# Reading an antibody interface on a DUF503 domain-containing protein

Target, a DUF503 domain-containing protein from a Chloroflexota bacterium (possibly one domain of it): MFVACLRLTLAMPENESLKGKRAVVHRLRDRVRQRFPVAVAEIESLDDRRLATIGVACVSNNAAHGHAVLMSIRDFVEDLRLDAELRDVETESLQAF

Starting binder, an antibody Fv with a heavy chain (VH) and a light chain (VL): VH: EVQLQESGAELVRPGTSVKMSCKAAGYTFTDSTVGWVKQRPGHGLEWIGDIDLDDGEINYNEKFKGKATLTADTSSSTAYMQLSSLTSEDSALYYCARSPILGYALFDYWGQGTLVTVSA VL: DIVMTQSPASLSASVGETVTITCRASENVGSFLTWYQQKQGKSPQLLVYNALLLAEGVPSRFSGSGSGTQFSLKINSLQPEDFGSYYCQHDKPGESTFGTGTKLEIK

Folding the sequences together gives this model.
């Protein structure tokens, strides 16, 4: 079993509040979960109103396929009209069992 | 179970209008987008447009602007498409289809189609 | 408008063969690519979405691949129920275009 992991770093340099950040994070999470069969959560920088770190996980029986799904999610997030800039994308594949 | 029931076949004259319906059941209508697709024999599928039932946003294929008008009645879970100024080119099978992805034309359930025949 | 061109337009194959259908977009559509199957006299059915993901209930002999402008649908070990027409579609926000279609016929 492979777990494909994606970490997205979003910057909101003009955002003034945690409420404003939560709206961006909720929209991203909801849109990604609607379109892809994945788990999504904010995983780091929880108290930073200008930075959001989003984790995404996908289960696959093929590491290359799992990675391709994550790249599709990156492309989808880049096309979303968020009040945020995508600054970093990191991937990892974990073999379990 | 998700169901999309389209209205019955229409035989109409050139220059008139027709309004067809698509009644949804088995899911939350306002959490979806409804799209409309034209199919003529031997011509494949053409996207006409869609309506996001959460925020009311409508997108049209430029080819069908002025031809098609999309509306919906959320109280009856029914989407509508009106075709105006009908010509023989409008004779086709018209599908409604649901997208569970708001604002995107990714169609996971389709109606049975409404056959429109424009004849003098 | 983004033009979606499928190849081949028609394909003859035997049960048990493996076939590949391609779809080319005139502009980059990322992973916003869907495949539908339409059997004679029936409504289209969702087959593959987001270029790579099988819809619920679709057999694992189907697979989608590609991104950007070049996409493929592969069907391993054709079954009698796989004959029909196949359409790709892009669904970028605010617009959509279906491909030209591929008719898969029994040889």
């Amino acid at each position: 079993m492979f777990v494909a992991c994606l970490r997205l770093t979003l910057a909101m340099p003009e955002n003034e509040s945690l409420k404003g950040k939560r709206a961006v994070v909720h929209r991203l999470r909801d849109r990604v979960r609607q379109r892809f069969p994945v788990a999504v959560a904010e995983i780091e920088s929880l108290d930073d109103r200008r930075l959001a770190t989003i984790g995404v996980a996908c289960v696959s029986n093929n590491a290359a396929h799992g990675h391709a799904v994550l790249m599709s999610i990156r492309d989808f997030v880049e096309d979303l009209r968020l009040d945020a800039e995508l600054r970093d994308v990191e991937t990892e594949s974990l073999q379990a069992f | 179970e998700v169901q999309l029931q389209e209205s019955g076949a229409e035989l109409v004259r050139p220059g008139t209008s027709v309004k067809m319906s698509c009644k949804a059941a088995g899911y939350t209508f306002t959490d979806s987008t409804v799209g409309w697709v034209k199919q003529r024999p031997g011509h494949g599928l053409e996207w006409i447009g869609d309506i996001d039932l959460d925020d009311g946003e409508i997108n049209y294929n430029e080819k069908f602007k002025g031809k098609a008008t999309l509306t919906a009645d959320t109280s009856s879970s029914t989407a509508y498409m009106q075709l105006s100024s009908l010509t023989s080119e409008d004779s086709a099978l018209y599908y409604c289809a649901r997208s569970p992805i708001l604002g995107y034309a990714l169609f996971d359930y389709w109606g049975q189609g409404t056959l429109v025949t424009v004849s003098a | 408008d983004i033009v979606m061109t499928q190849s081949p337009a028609s394909l003859s194959a035997s049960v048990g063969e493996t076939v590949t259908i391609t779809c080319r977009a005139s502009e980059n559509v990322g992973s916003f690519l869907t495949w539908y199957q339409q059997k004679q006299g029936k409504s289209p059915q969702l087959l593959v979405y987001n270029a790579l993901l099988l819809a619920e209930g679709v057999p694992s002999r189907f697979s989608g691949s590609g991104s950007g402008t070049q996409f493929s649908l592969k069907i391993n070990s054709l079954q009698p129920e796989d004959f029909g027409s196949y359409y790709c579609q892009h669904d970028k926000p605010g617009e959509s275009t279906f491909g030209t279609g591929t008719k898969l016929e029994i040889k």

Residues are numbered straight along each chain, not by an antibody numbering scheme.

The site on the target is mostly helical. One part holds R31, Q34 and R35 and runs into a loop with F36 and P37. Another holds H65, A68, V69 and S72, then D75, F76, E78, D79 and L80. So the binder meets positive charge, negative charge and greasy patches close together.

In the starting model, VH I101 packs against the target's Q34 and R35, and VH Y104 against F76. VL N50 hydrogen-bonds to R35, VL D91 forms a salt bridge with R35, and VL F32 lies against R35, F76 and D79.

Nobody has measured binding here: the structures and the effects described all come from a structure prediction model. Each variant is compared with the reference, the best-predicted design so far, and replaces it only if predicted to be better.

## Where CDR-H3 meets CDR-L1

Would VH I101Y + VL F32I make the binder better? In the reference, VH I101 packs on the target's Q34 and R35, while VL F32 touches R35, F76 and D79. Probably not; it is predicted to be worse, and the reference stays. The model gives no trustworthy placement for either new side chain. One possible reason is size: tyrosine is bulkier than isoleucine, and isoleucine is smaller than phenylalanine.

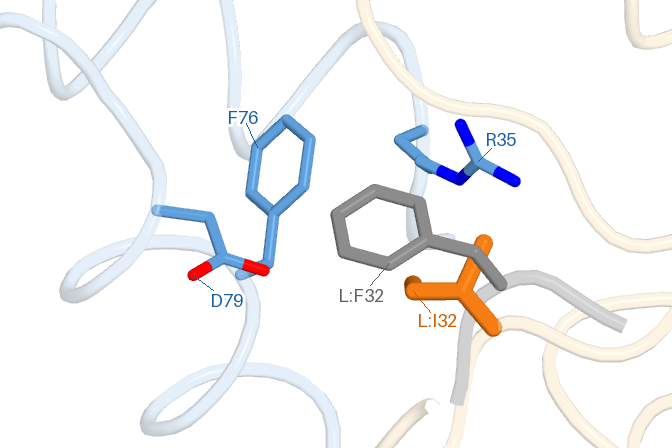
VL F32I laid onto the earlier design's pose, with the old side chain in gray, the new one in orange and target residues R35, F76 and D79 in blue. The close-ups each come from a single predicted structure, whose polar contacts are dashed; only those that persist from model to model count as bonds in the text.

## The CDR-L2 edge

If we introduce VL Y49I, does binding go down? Y49 is a framework residue that only grazes the target's R35 and P37. Yes, predicted binding drops, and the swap is dropped too. Isoleucine lacks tyrosine's ring and hydroxyl, but contacts this light do not really explain the result, and the new pose is too uncertain to help.

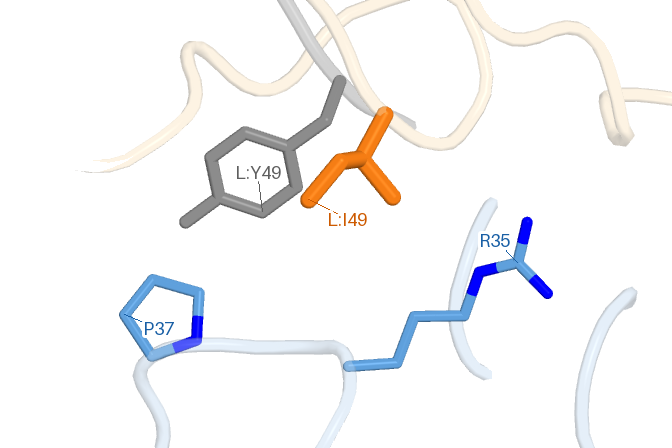
VL Y49I beside target residues R35 and P37.

How does VL Y49N + VL N50F alter the interaction? Y49 makes the same glancing contacts, but its neighbor N50 hydrogen-bonds to both the side chain and the backbone of the target's R35 and packs on R35 and F36. The interaction is predicted to be diminished, so the reference stands. Neither new residue is placed reliably. Phenylalanine's side chain cannot hydrogen-bond as asparagine's does, which may be part of the cost.

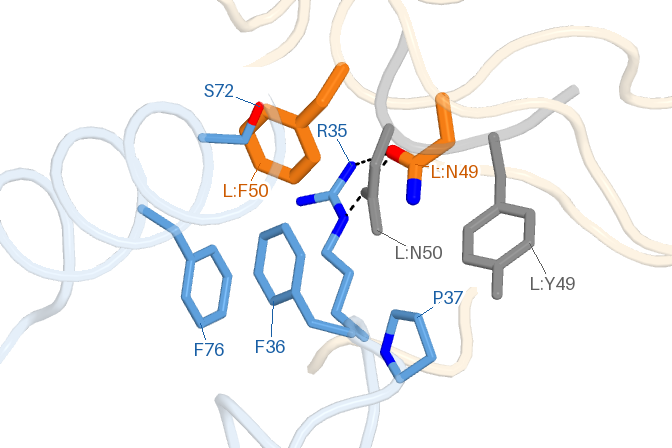
VL N50F and VL Y49N near target residues R35, F36, P37, S72 and F76.

## The tip of CDR-L1

Does VL G30R weaken the interaction? Glycine has no side chain, and G30 makes no steady contact with the target. No, the predicted interaction tightens by a large margin, and R30 joins the reference. The arginine forms salt bridges with the target's D75, E78 and D79, and its side chain hydrogen-bonds to the backbone of D75. This is the only swap, so the gain belongs to it, and opposite charges are the likely reason.

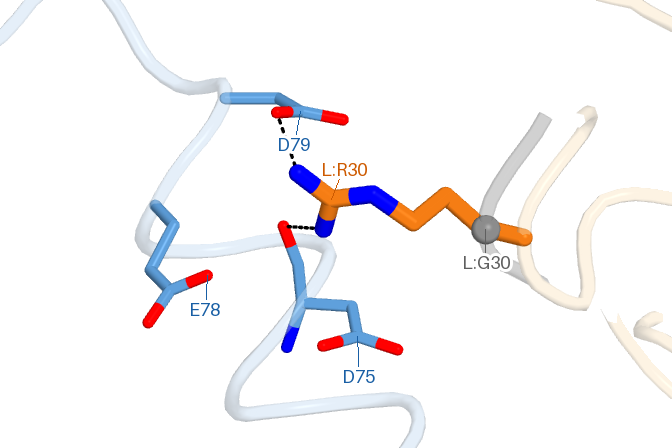
VL G30R facing target residues D75, E78 and D79.

## The heavy-chain loops

Suppose there is budget only for variants that improve binding. Does VH D31N + VH P100K qualify? D31, in CDR-H1, has no steady contact, and P100, in CDR-H3, brushes Q34. It qualifies; predicted binding goes up, and both swaps are kept. N31 still touches nothing steadily, and K100 lightly meets Q34 and R35. Nearby, VH L102 now packs on R31 and Q34, and its backbone hydrogen-bonds to Q34. Lysine's longer, polar side chain may suit this spot, but the two swaps cannot be separated.

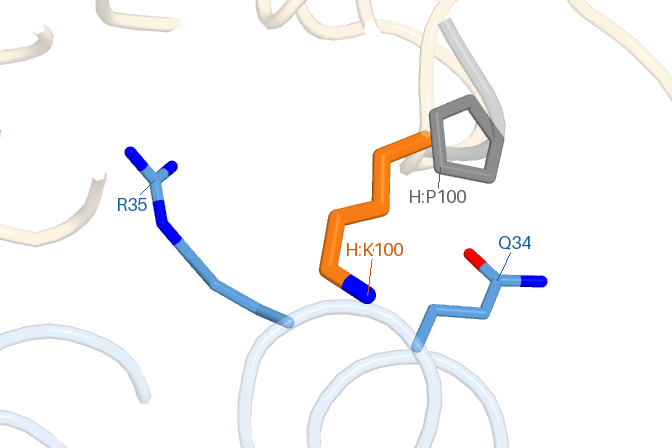
VH P100K near target residues Q34 and R35.

True or false: compared with the reference, VH E57D changes binding very little. E57, in CDR-H2, only skims the target's R81. True, according to the prediction, and the reference keeps E57. Aspartate has the same charge on a shorter side chain and loses even that faint touch, so this contact probably contributes little.

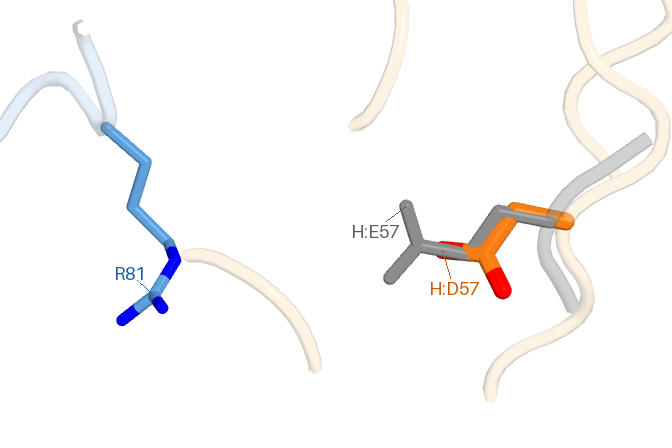
VH E57D near target residue R81.

Would VH K100T + VL Y49F make the binder better? K100 lightly touches Q34 and R35, and Y49 grazes R35 and P37. Probably not; it is predicted to be far worse, and neither swap is carried forward. T100 keeps only a faint contact with Q34, and F49 one with R35. VH L102 loses its hold on Q34, and VL R30 its salt bridge with D75. Threonine is shorter than lysine and uncharged, which may matter, though the pair hides each swap's share.

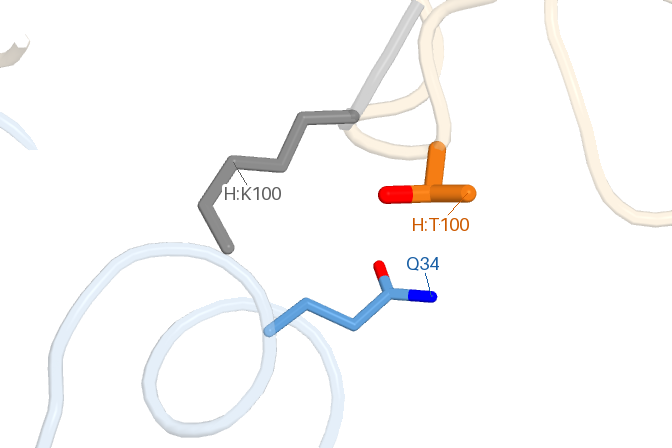
VH K100T near target residue Q34, with the old binder laid onto the new pose.

If we introduce VH L102W + VL D91L, does binding go down? L102 packs on R31 and Q34 and hydrogen-bonds to Q34 through its backbone; D91, in CDR-L3, forms a salt bridge with R35. Yes, it is predicted to drop sharply, and the reference is unchanged. Neither new residue has a dependable position. Leucine at 91 cannot pair with a positive charge, and tryptophan at 102 is much larger, so either could be to blame.

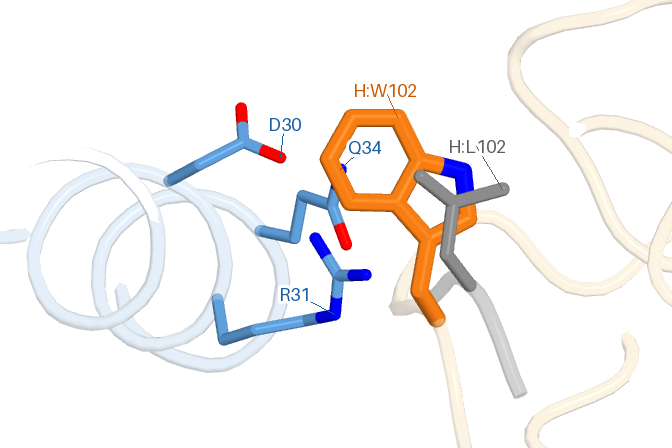
VH L102W laid onto the earlier design's pose, near target residues D30, R31 and Q34.

## VL 32 and its neighbors

How does VL F32P alter the interaction? F32 packs on the target's R35, D75 and F76. The interaction is predicted to be greatly diminished, and F32 stays. The model cannot place P32 with any assurance. Proline is rigid and restricts the backbone, which may not suit this loop.

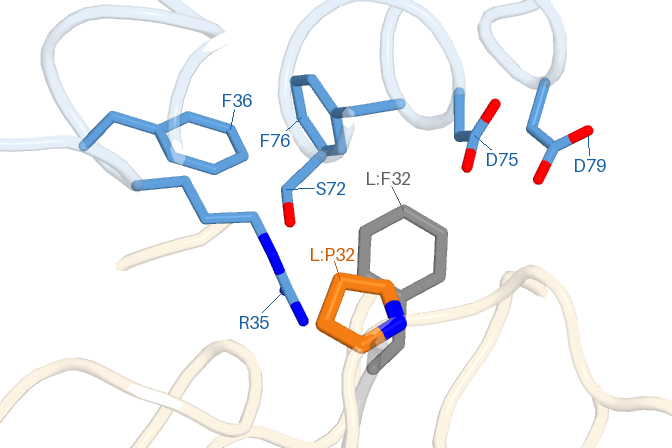
VL F32P near target residues R35, F36, S72, D75, F76 and D79.

Does VL F32Y + VL N50R weaken the interaction? F32 has the packing just described, and N50 has its hydrogen bonds to R35 and its packing on R35 and F36. Yes, it is predicted to weaken the interaction severely, so both originals remain. The new contacts cannot be read with confidence. Arginine at 50 would bring positive charge towards the target's R35, a plausible source of repulsion.

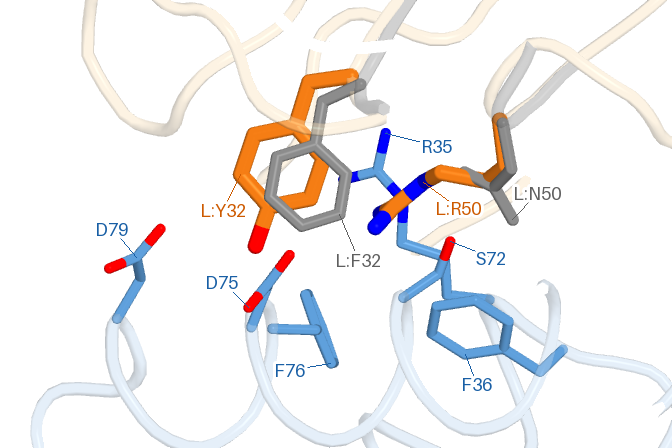
VL F32Y and VL N50R laid onto the earlier design's pose, near target residues R35, F36, S72, D75, F76 and D79.

With budget only for improvements, does VH Y104A + VL F32Y qualify? Y104 packs on the target's F76, and F32 on R35, D75 and F76. It doesn't; predicted binding goes down, and the reference holds. Y32 packs on R35, F76 and D79 and hydrogen-bonds to D79, but A104 merely grazes R35, and VL R30 loses its hydrogen bond to the backbone of D75. Alanine is probably too small to replace tyrosine's packing on F76.

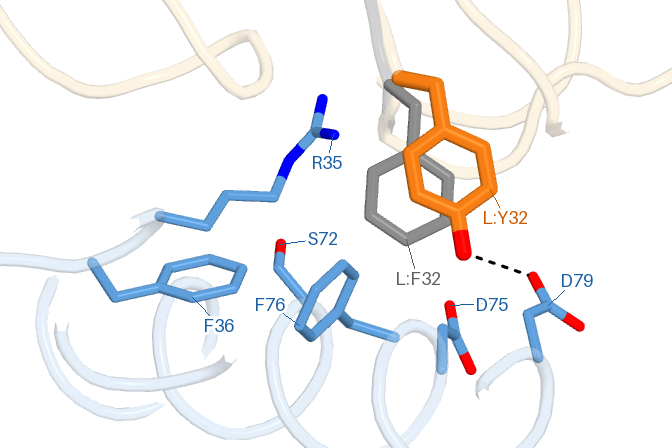
VL F32Y near target residues R35, F36, S72, D75, F76 and D79.

True or false: compared with the reference, VH L106I + VL R30F changes binding very little. L106 just reaches R35, while R30 carries the salt bridges to D75, E78 and D79. False; predicted binding deteriorates badly, and both swaps are discarded. Neither replacement is confidently positioned. Phenylalanine has no charge to offer those acids, a likely cause, although L106I may contribute.

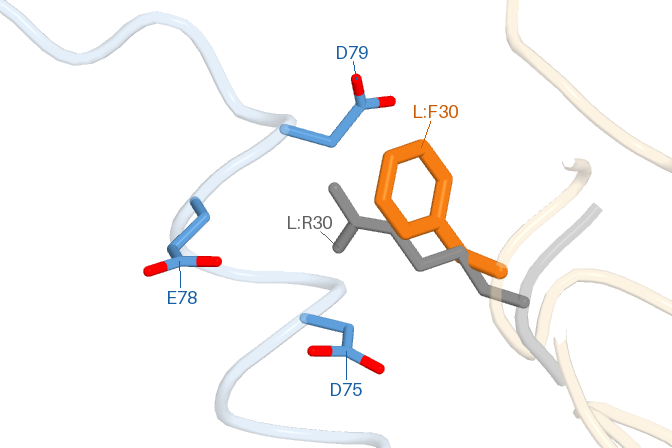
VL R30F facing target residues D75, E78 and D79.

## Back to VL 50

Would VL N50D make the binder better? N50 hydrogen-bonds to R35's side chain and backbone and packs on R35 and F36. Probably not; it is predicted to be far worse, and N50 stays. D50 keeps the packing and forms a salt bridge with R35, yet both of asparagine's hydrogen bonds are gone. The new charge pair apparently does not make up for them.

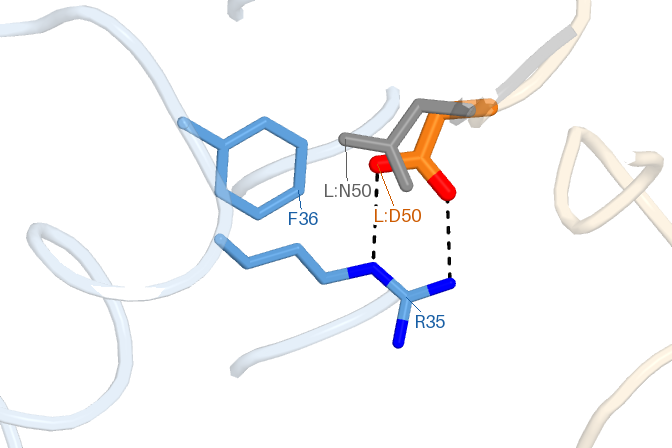
VL N50D near target residues R35 and F36.

## CDR-H3 and CDR-L3 around D79

If we introduce VH I101V + VL P93S, does binding go down? I101 packs on R31, Q34 and R35, and P93 makes no steady contact. No, it is predicted to go up, and both swaps enter the reference. V101 packs on Q34, R35 and F76, the backbone of S93 hydrogen-bonds to D79, and VH Y104 gains a hydrogen bond to D79. The added polar contacts at D79 may help, but credit cannot be divided between the swaps.

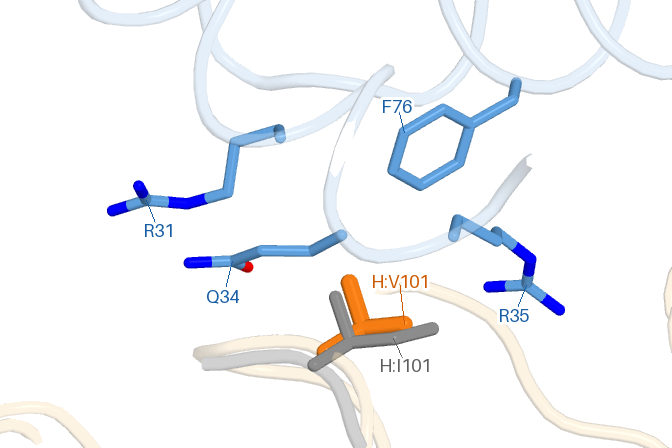
VH I101V near target residues R31, Q34, R35 and F76.

How does VH D54S + VL F32M alter the interaction? D54, in CDR-H2, has no steady contact, and F32 now packs on D75, F76 and D79. The interaction is predicted to be enhanced, and both swaps are kept. S54 still touches nothing steadily. M32 packs on F76 and D79, while VH Y104 and VL S93 each gain a hydrogen bond at D79. Methionine is flexible and hydrophobic, which may suit F76, though D54S could also play a part.

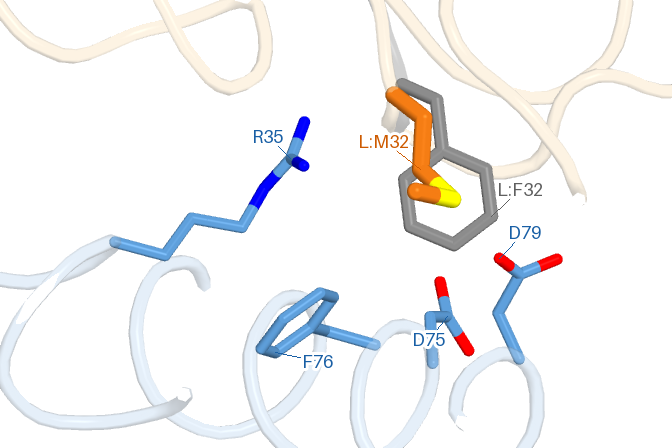
VL F32M near target residues R35, D75, F76 and D79.

Does VH V101S + VL S31R weaken the interaction? V101 packs on Q34 and R35, and S31 packs on and hydrogen-bonds to S72. Yes, it is predicted to weaken the interaction, so the reference is retained. S101 hydrogen-bonds to R35 but no longer packs on Q34. R31 gains a salt bridge with D75, yet sits close to the target's R74. That like charge may offset the gain.

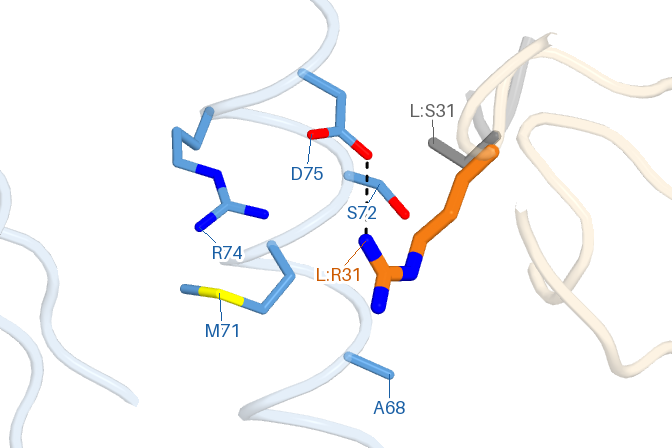
VL S31R near target residues A68, M71, S72, R74 and D75.

With budget only for improvements, does VL S93K qualify? S93 hydrogen-bonds to D79 through both its backbone and its side chain. It doesn't; predicted binding is flat, and S93 stays. K93 keeps the backbone hydrogen bond but lies near the target's R27, another positive charge. The preserved backbone bond may explain why so little changes.

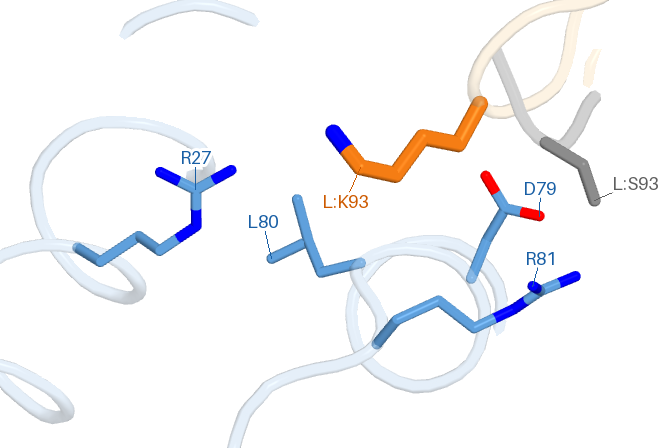
VL S93K near target residues R27, D79, L80 and R81.

## What this target wants from a binder

The best-predicted design is therefore the reference that gained VH D54S + VL F32M, with every earlier kept swap: VH: EVQLQESGAELVRPGTSVKMSCKAAGYTFTNSTVGWVKQRPGHGLEWIGDIDLSDGEINYNEKFKGKATLTADTSSSTAYMQLSSLTSEDSALYYCARSKVLGYALFDYWGQGTLVTVSA VL: DIVMTQSPASLSASVGETVTITCRASENVRSMLTWYQQKQGKSPQLLVYNALLLAEGVPSRFSGSGSGTQFSLKINSLQPEDFGSYYCQHDKSGESTFGTGTKLEIK

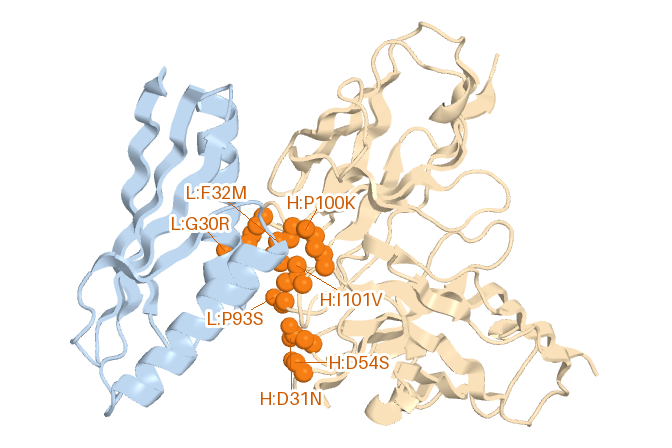
The whole final complex, with the target in pale blue, the binder in pale orange and the side chains that differ from the start as orange spheres.

The predictions most clearly favor a long, positive side chain at VL 30, facing the target's D75, E78 and D79. They also favor asparagine at VL 50, where even an acid able to pair with R35 does far worse. At VL 32, proline is strongly disfavored; methionine appears in an improved variant, but alongside another swap.

VL 93 does well when its backbone bonds to D79, and serine and lysine there look equivalent. VL Y49 is best left alone, though its light contacts do not show why.

On the heavy chain, the evidence comes from paired swaps and is softer. It leans towards lysine at 100, a compact hydrophobic residue such as valine at 101, leucine at 102 and tyrosine at 104, and towards keeping the acid at VL 91 opposite R35. VH 57 seems tolerant, at least of aspartate.

The general caution is to avoid placing positive charge near the target's arginines, and not to assume that one new salt bridge will pay for lost hydrogen bonds or packing.